Mutating a nanobody against a bacterial cupin domain

Target, a bacterial (S)-ureidoglycine aminohydrolase cupin domain-containing protein: METILFKKQGEAHFTKEFDGKTTSDRIILPEPDGCRVKVTMFRPKVGFHALDIAYTCDETVHMVSGEIRIHLPDGTDVDLERGDTYLAPAGAVYGLTALANSEVFCVFSQAGDGPLPDDT

Starting nanobody: EVQLVESGGGLVQAGGSLRLSCAASGRTDDILILGWFRQAPGKERTFVARIIVREGYTYYADSVKGRFTISRDNAKNTVYLQMNSLKPEDTAIYYCAARTFGNGFSEYDYWGQGTQVTVSS

Numbering runs sequentially along each chain rather than by an antibody scheme, and all mutations are in the binder. Every structure and outcome here is a model's prediction, and none is measured.

The site centres on the target's loop from L51 to T56, with P73, D74, G91 and V93 in other loops and F18, F48 and A50 on strands. The binder's CDR1 meets target D52, G91 and V93. In CDR2, binder R50 forms a salt bridge with target D52, while binder I52 and Y57 rest against target P73. CDR3 hydrogen bonds to the central loop's backbone and sets binder F105 against target F18, F48, A50 and I53. This design is the first running best.

Round 1. Engineered into the running best, the R54->S, F101->M and G102->N mutations are predicted to loosen binding. Binder R54 has no steady contact to lose, but F101 lies against target T56, and G102 makes a backbone hydrogen bond with that same residue. The variant cannot be placed with confidence and is dropped. A side chain in place of the glycine may disturb the backbone pairing, though none of the changes is isolated.

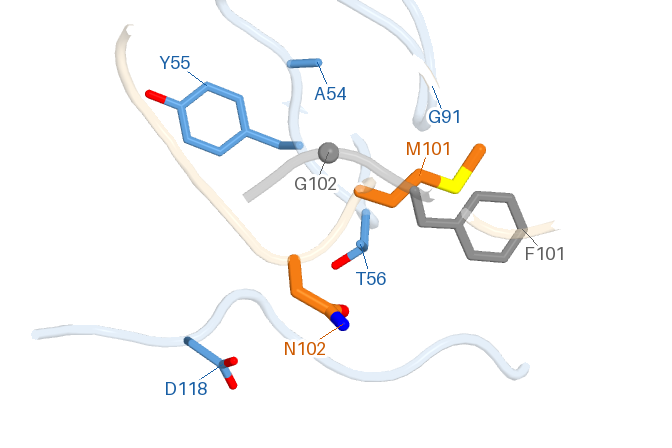
F101->M and G102->N near target A54, Y55, T56 and G91, with old side chains gray, new ones orange and target residues blue. In every panel, a dashed line is a polar contact in that particular model; a bond that most other predictions lack is treated as absent in the text.

Round 2. The combination F101->H, N103->R and G104->K appears detrimental to predicted binding. In the running best, binder F101 touches target T56, N103 touches target T120, and G104 pairs with the backbone of target A54. No reliable pose emerges, so the mutations are set aside. Two long, positive side chains may suit this largely nonpolar surface poorly.

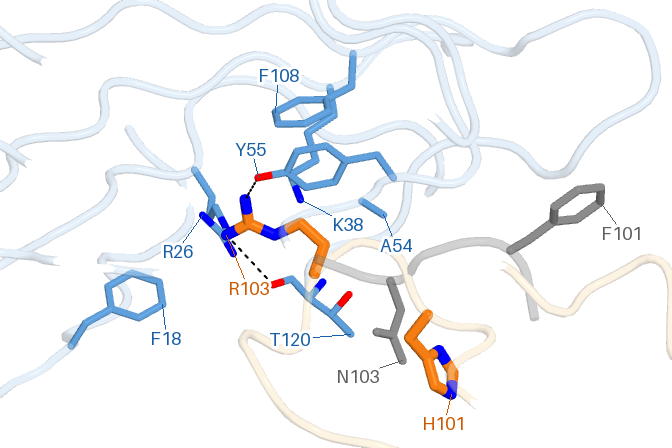
N103->R and F101->H near target F18, A54, Y55 and T120.

Round 3. Note re I33->F, F101->M and F105->L: together they improve predicted affinity. Binder F33 keeps the isoleucine's contacts with target D52 and V93. The flexible M101 stays on target T56 and also reaches target G91. L105 holds target F18, A50 and I53 but gives up F48, so an aromatic ring seems dispensable at binder position 105. The contacts do not single out a cause for the gain. All three mutations enter the running best.

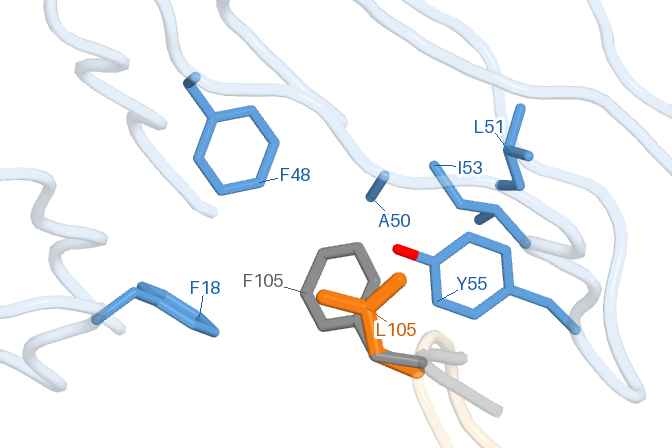
F105->L among target F18, F48, A50 and I53.

Round 4. If the binder is given L32->V, R99->K and G102->N, it is predicted to bind much worse. Binder L32 sits on target V93, R99 hydrogen bonds to the backbone of target D52, and G102 pairs with target T56. The variant's placement is uncertain, and it is discarded. Lysine may not reproduce arginine's reach and bonding geometry, and G102->N recurs from round 1, so either could be responsible.

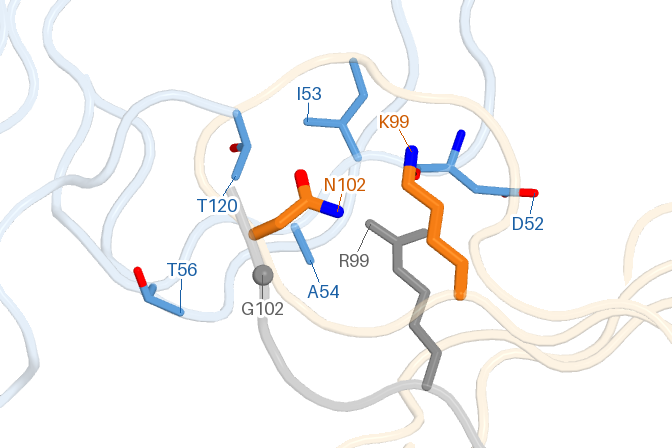
G102->N and R99->K near target D52, I53, A54 and T56.

Round 5. Introduced together, the F33->T, G104->I and L105->T mutations tighten predicted binding greatly, and the pose shifts. Binder T33 leaves target V93 but adds a hydrogen bond to target D52, a natural partner for a hydroxyl. Binder position 104 trades its backbone bond to target A54 for nonpolar contact with target F18, F42 and I53, while T105 only grazes target F18 and A50. The hydrophobic anchor thus seems to move back one residue along CDR3.

Elsewhere, binder L32 gains target D52, I53 and A54, and G102 now pairs with target A54. Binder I52 slips off target P73, Y57 off target D74, and Y59 off target L51. The gain belongs to the whole set, which becomes the running best.

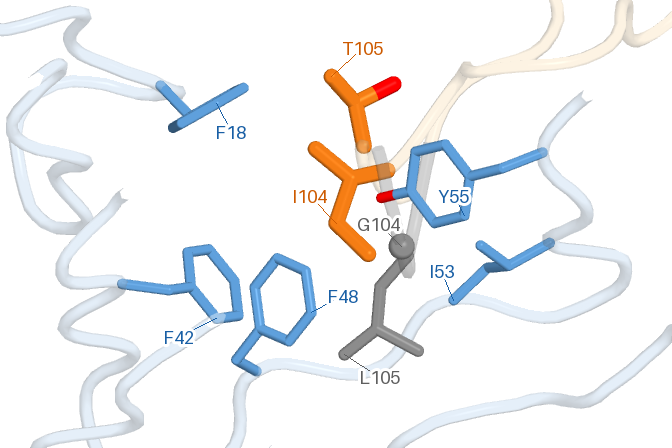
G104->I and L105->T near target F18, F42 and I53, with the old binder laid onto the new pose.

Round 6. The pair I104->V and Y108->A looks highly detrimental to predicted binding. Binder I104 lies against target F18, F42 and I53, whereas Y108 merely brushes target D52. With no dependable pose, the pair is dropped. Valine may underfill the nonpolar patch, or the tyrosine may be needed to support CDR3 itself.

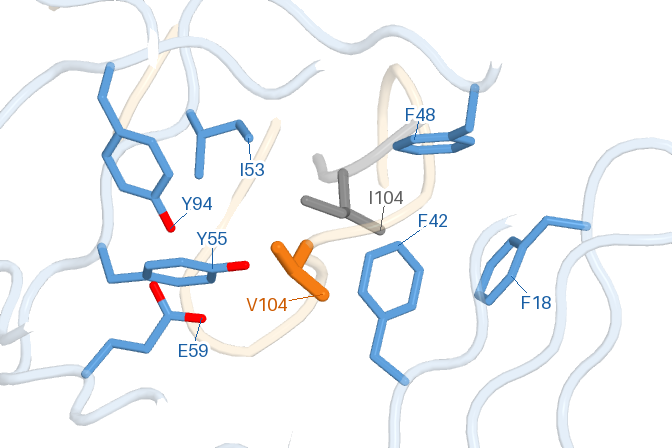
I104->V near target F18, F42, F48 and I53.

Round 7. Note re I52->T, S106->M and Y108->G: they sharply weaken predicted affinity. Binder I52 contacts target D52 and V93, S106 skims target H49 and A50, and Y108 skims target D52. The model cannot settle on a complex, and the running best stays. Threonine offers less nonpolar surface to target V93, and a glycine could slacken CDR3.

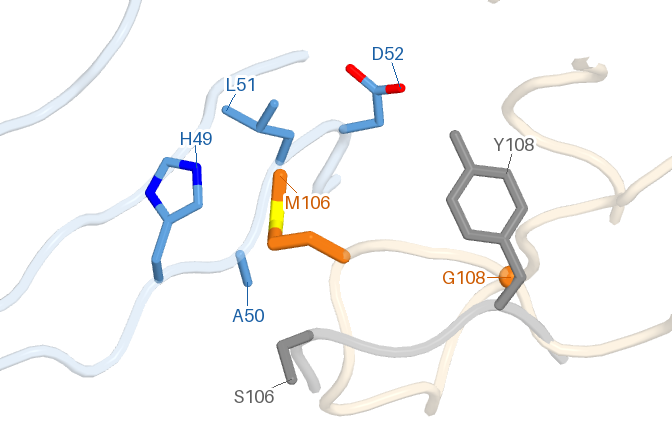
S106->M and Y108->G near target H49, A50, L51 and D52, with the variant laid onto the earlier pose.

Round 8. Given L32->M, R54->Q and R99->Y, the binder is expected to bind far worse. Binder L32 covers target D52, I53, A54 and V93, while R54 hardly reaches target G91. Binder R99 now hydrogen bonds to the backbone of both target L51 and D52. No trustworthy pose results, and nothing is kept. Tyrosine probably cannot replace arginine's spread of hydrogen bond donors.

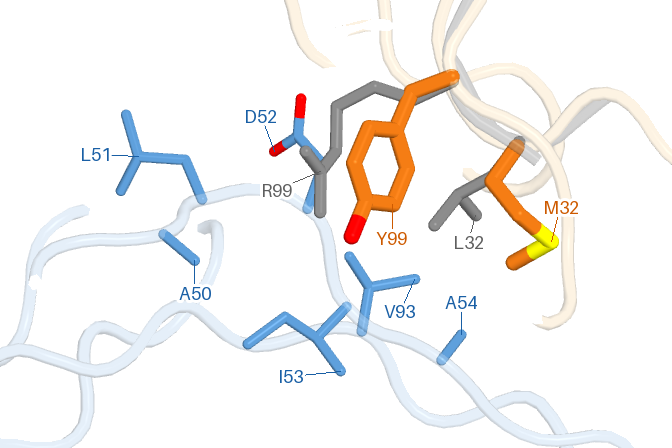
R99->Y and L32->M near target L51, D52, A54 and V93, with the variant laid onto the earlier pose.

Round 9. Built into the running best, the Y59->F, T105->R and S106->A mutations are predicted to loosen binding severely. Binder Y59 rests on target P73 and hydrogen bonds to its backbone, while T105 and S106 lie lightly near target A50. The variant has no clear placement and is rejected. Phenylalanine lacks the hydroxyl that presumably makes the bond, and arginine may crowd target F18.

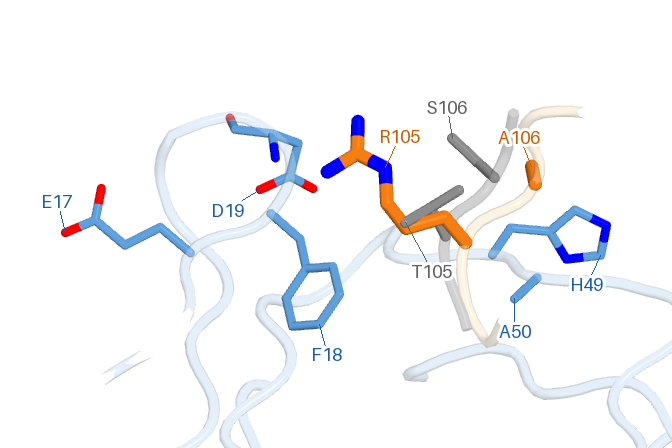
T105->R and S106->A near target E17, F18, H49 and A50.

Round 10. The set Y57->S, M101->G and S106->L appears very harmful to modelled binding. Binder Y57 leans on target P73, and M101 stretches over target A54, Y55 and T56. Serine and glycine would remove most of that contact, while leucine adds bulk beside target H49 and A50. The pose is unresolved, so this reading is tentative, and the set is dropped.

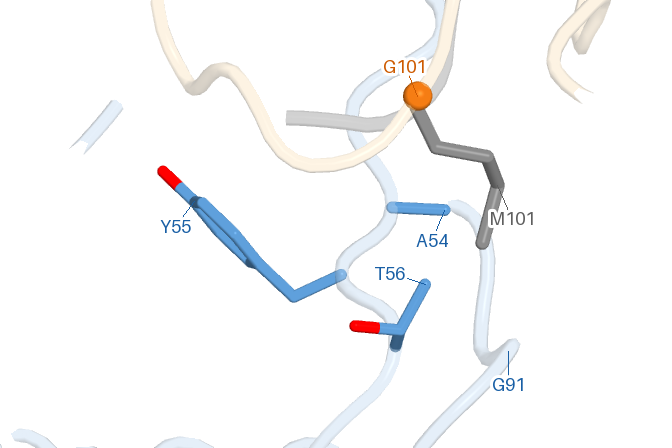
M101->G near target A54, Y55, T56 and G91, with the variant laid onto the earlier pose.

Round 11. Note re I52->L and S106->N: they weaken predicted affinity. Binder L52 keeps target D52 and V93 and adds P73, and N106 is as marginal at target H49 and A50 as the serine. Binder Y57 regains target D74, but Y59 stops packing against target P73 and M101 loses target Y55. Leucine's different branching may nudge its neighbours, although this mixed exchange does not clearly explain the decline. Neither mutation is kept.

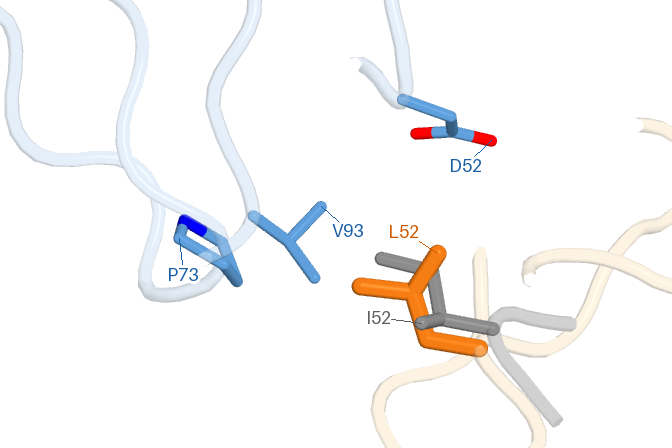
I52->L near target D52, P73 and V93.

Round 12. If the binder receives Y57->I, G102->P and N103->Y, it is expected to bind much worse. Binder Y57 touches target P73, G102 pairs with the backbone of target A54, and N103 brushes target D52 and I53. The variant finds no convincing pose and is discarded. Proline has no amide hydrogen and restricts the backbone, so it plausibly spoils the pairing.

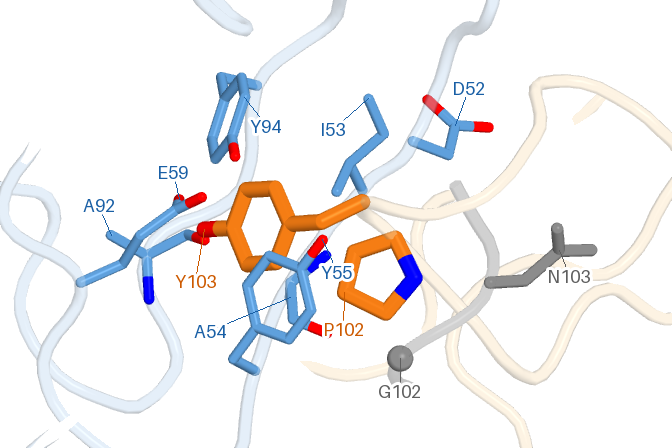
G102->P and N103->Y near target D52, I53, A54 and Y55, with the variant laid onto the earlier pose.

Round 13. Engineered into the running best, the Y59->W and R99->Y mutations greatly loosen predicted binding. Both replace binder residues that hydrogen bond to the target's backbone, Y59 at P73 and R99 at L51 and D52. The new rings probably cannot present donors in the same places. As in round 8, a variant with Y99 lacks a reliable pose and is dropped.

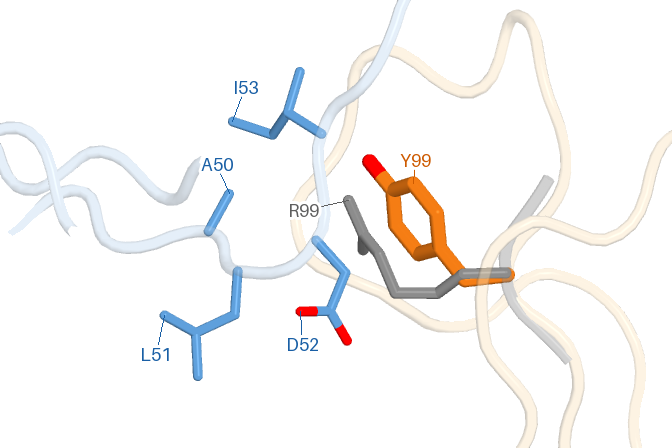
R99->Y near target A50, L51, D52 and I53, with the variant laid onto the earlier pose.

Round 14. The pair L32->D and R54->Y appears strongly detrimental to predicted binding. Aspartate puts a negative charge where binder L32 meets target D52 and the nonpolar I53, A54 and V93, which could cause repulsion and cost packing. Binder R54 has only a faint contact with target G91 to lose. The complex is poorly defined, and the pair is rejected.

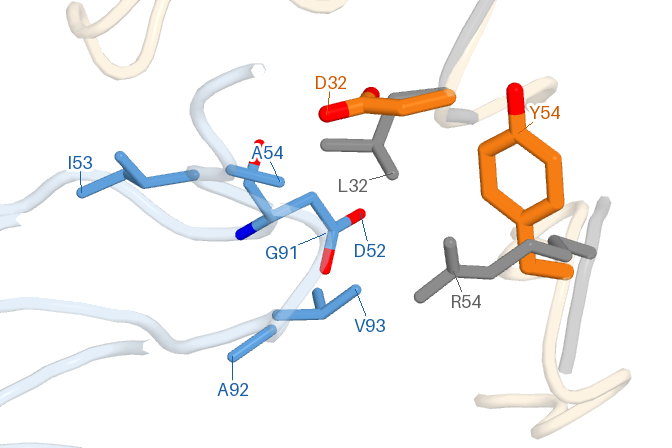
L32->D and R54->Y near target D52, I53, G91 and V93, with the variant laid onto the earlier pose.

Round 15. Note re T33->D, Y57->Q and N103->T: they weaken predicted affinity by a large margin. Binder T33 hydrogen bonds to target D52, and aspartate would set like charges face to face. Glutamine also removes the binder ring lying on target P73, while binder N103 has little contact to forfeit. No firm pose is found, and the running best is unchanged.

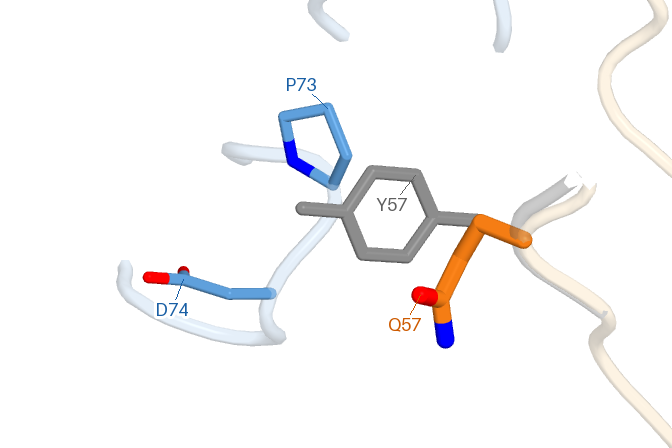
Y57->Q near target P73 and D74, with the variant laid onto the earlier pose.

Round 16. With T33->D and E55->V, the binder is predicted to bind far worse. Binder E55 only skirts target G91 and V93, so the loss of T33's bond to target D52 is the likelier cause. This variant also cannot be placed reliably and is dropped. The repeat supports charge repulsion, although T33->D is not tested alone.

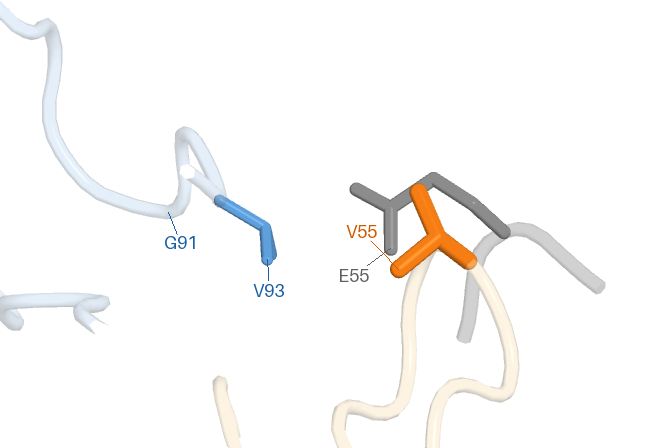
E55->V near target G91 and V93.

Round 17. Added to the running best, the L32->A and Y57->D mutations are predicted to loosen binding drastically. Alanine probably falls short of the surface that binder L32 covers on target D52, I53, A54 and V93. Aspartate removes binder Y57's ring from target P73 and brings a negative charge near target D74. The pose is again uncertain, and both are discarded.

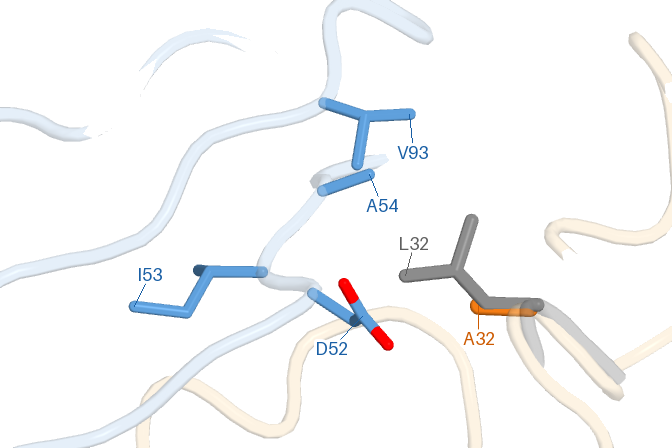
L32->A near target D52, I53, A54 and V93, with the variant laid onto the earlier pose.

Round 18. The pair L32->V and I104->W appears beneficial to predicted binding. Binder V32 keeps target D52, A54 and V93 but releases I53. W104 also leaves target I53, holds F18 and F42, and extends to K16 and S24. Binder I52 regains target P73, Y57 regains target D74, and S106 settles against target F18. The broad indole plausibly covers this aromatic patch better, though its effect is not separated from the valine's. Both are kept, and V32's presence here suggests that round 4 suffered from its other mutations or its different background.

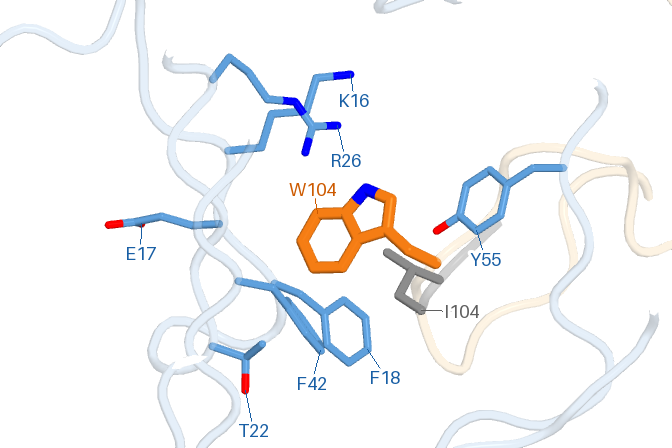
I104->W near target K16, F18, T22, R26 and F42.

The round 18 design is the overall best. It carries V32, T33, M101, W104 and T105, has a confidently modelled interface, and is predicted to bind far better than the start.

Final nanobody: EVQLVESGGGLVQAGGSLRLSCAASGRTDDIVTLGWFRQAPGKERTFVARIIVREGYTYYADSVKGRFTISRDNAKNTVYLQMNSLKPEDTAIYYCAARTMGNWTSEYDYWGQGTQVTVSS

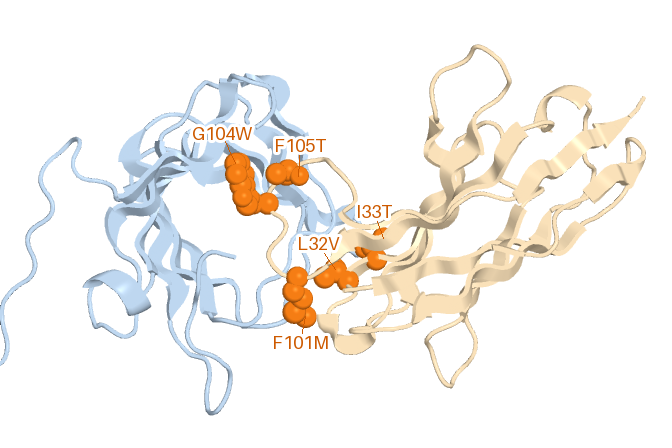
The whole final complex, with the target pale blue, the binder pale orange and side chains that differ from the start as orange spheres.

The predictions favor a binder organized around target D52, with a salt bridge from binder R50, a hydrogen bond from threonine at 33, and arginine at 99 bonding to the backbone of target L51 and D52. They favor a large hydrophobic side chain at binder 104, with tryptophan in the best design, against target F18 and F42, followed by the small T105 and S106. Along target A54 to T56, they favor methionine at binder 101 and glycine at 102 for backbone pairing. Around target V93 and P73, they favor a branched nonpolar residue at binder 32, isoleucine at 52, and tyrosines at 57 and 59.

The predictions disfavor acidic residues at binder 32 or 33 beside target D52, replacing binder R99 or G102, and trimming away nonpolar contact at binder 32, 57, 101 or 104. Because every mutation comes with others, these preferences are inferences from combinations.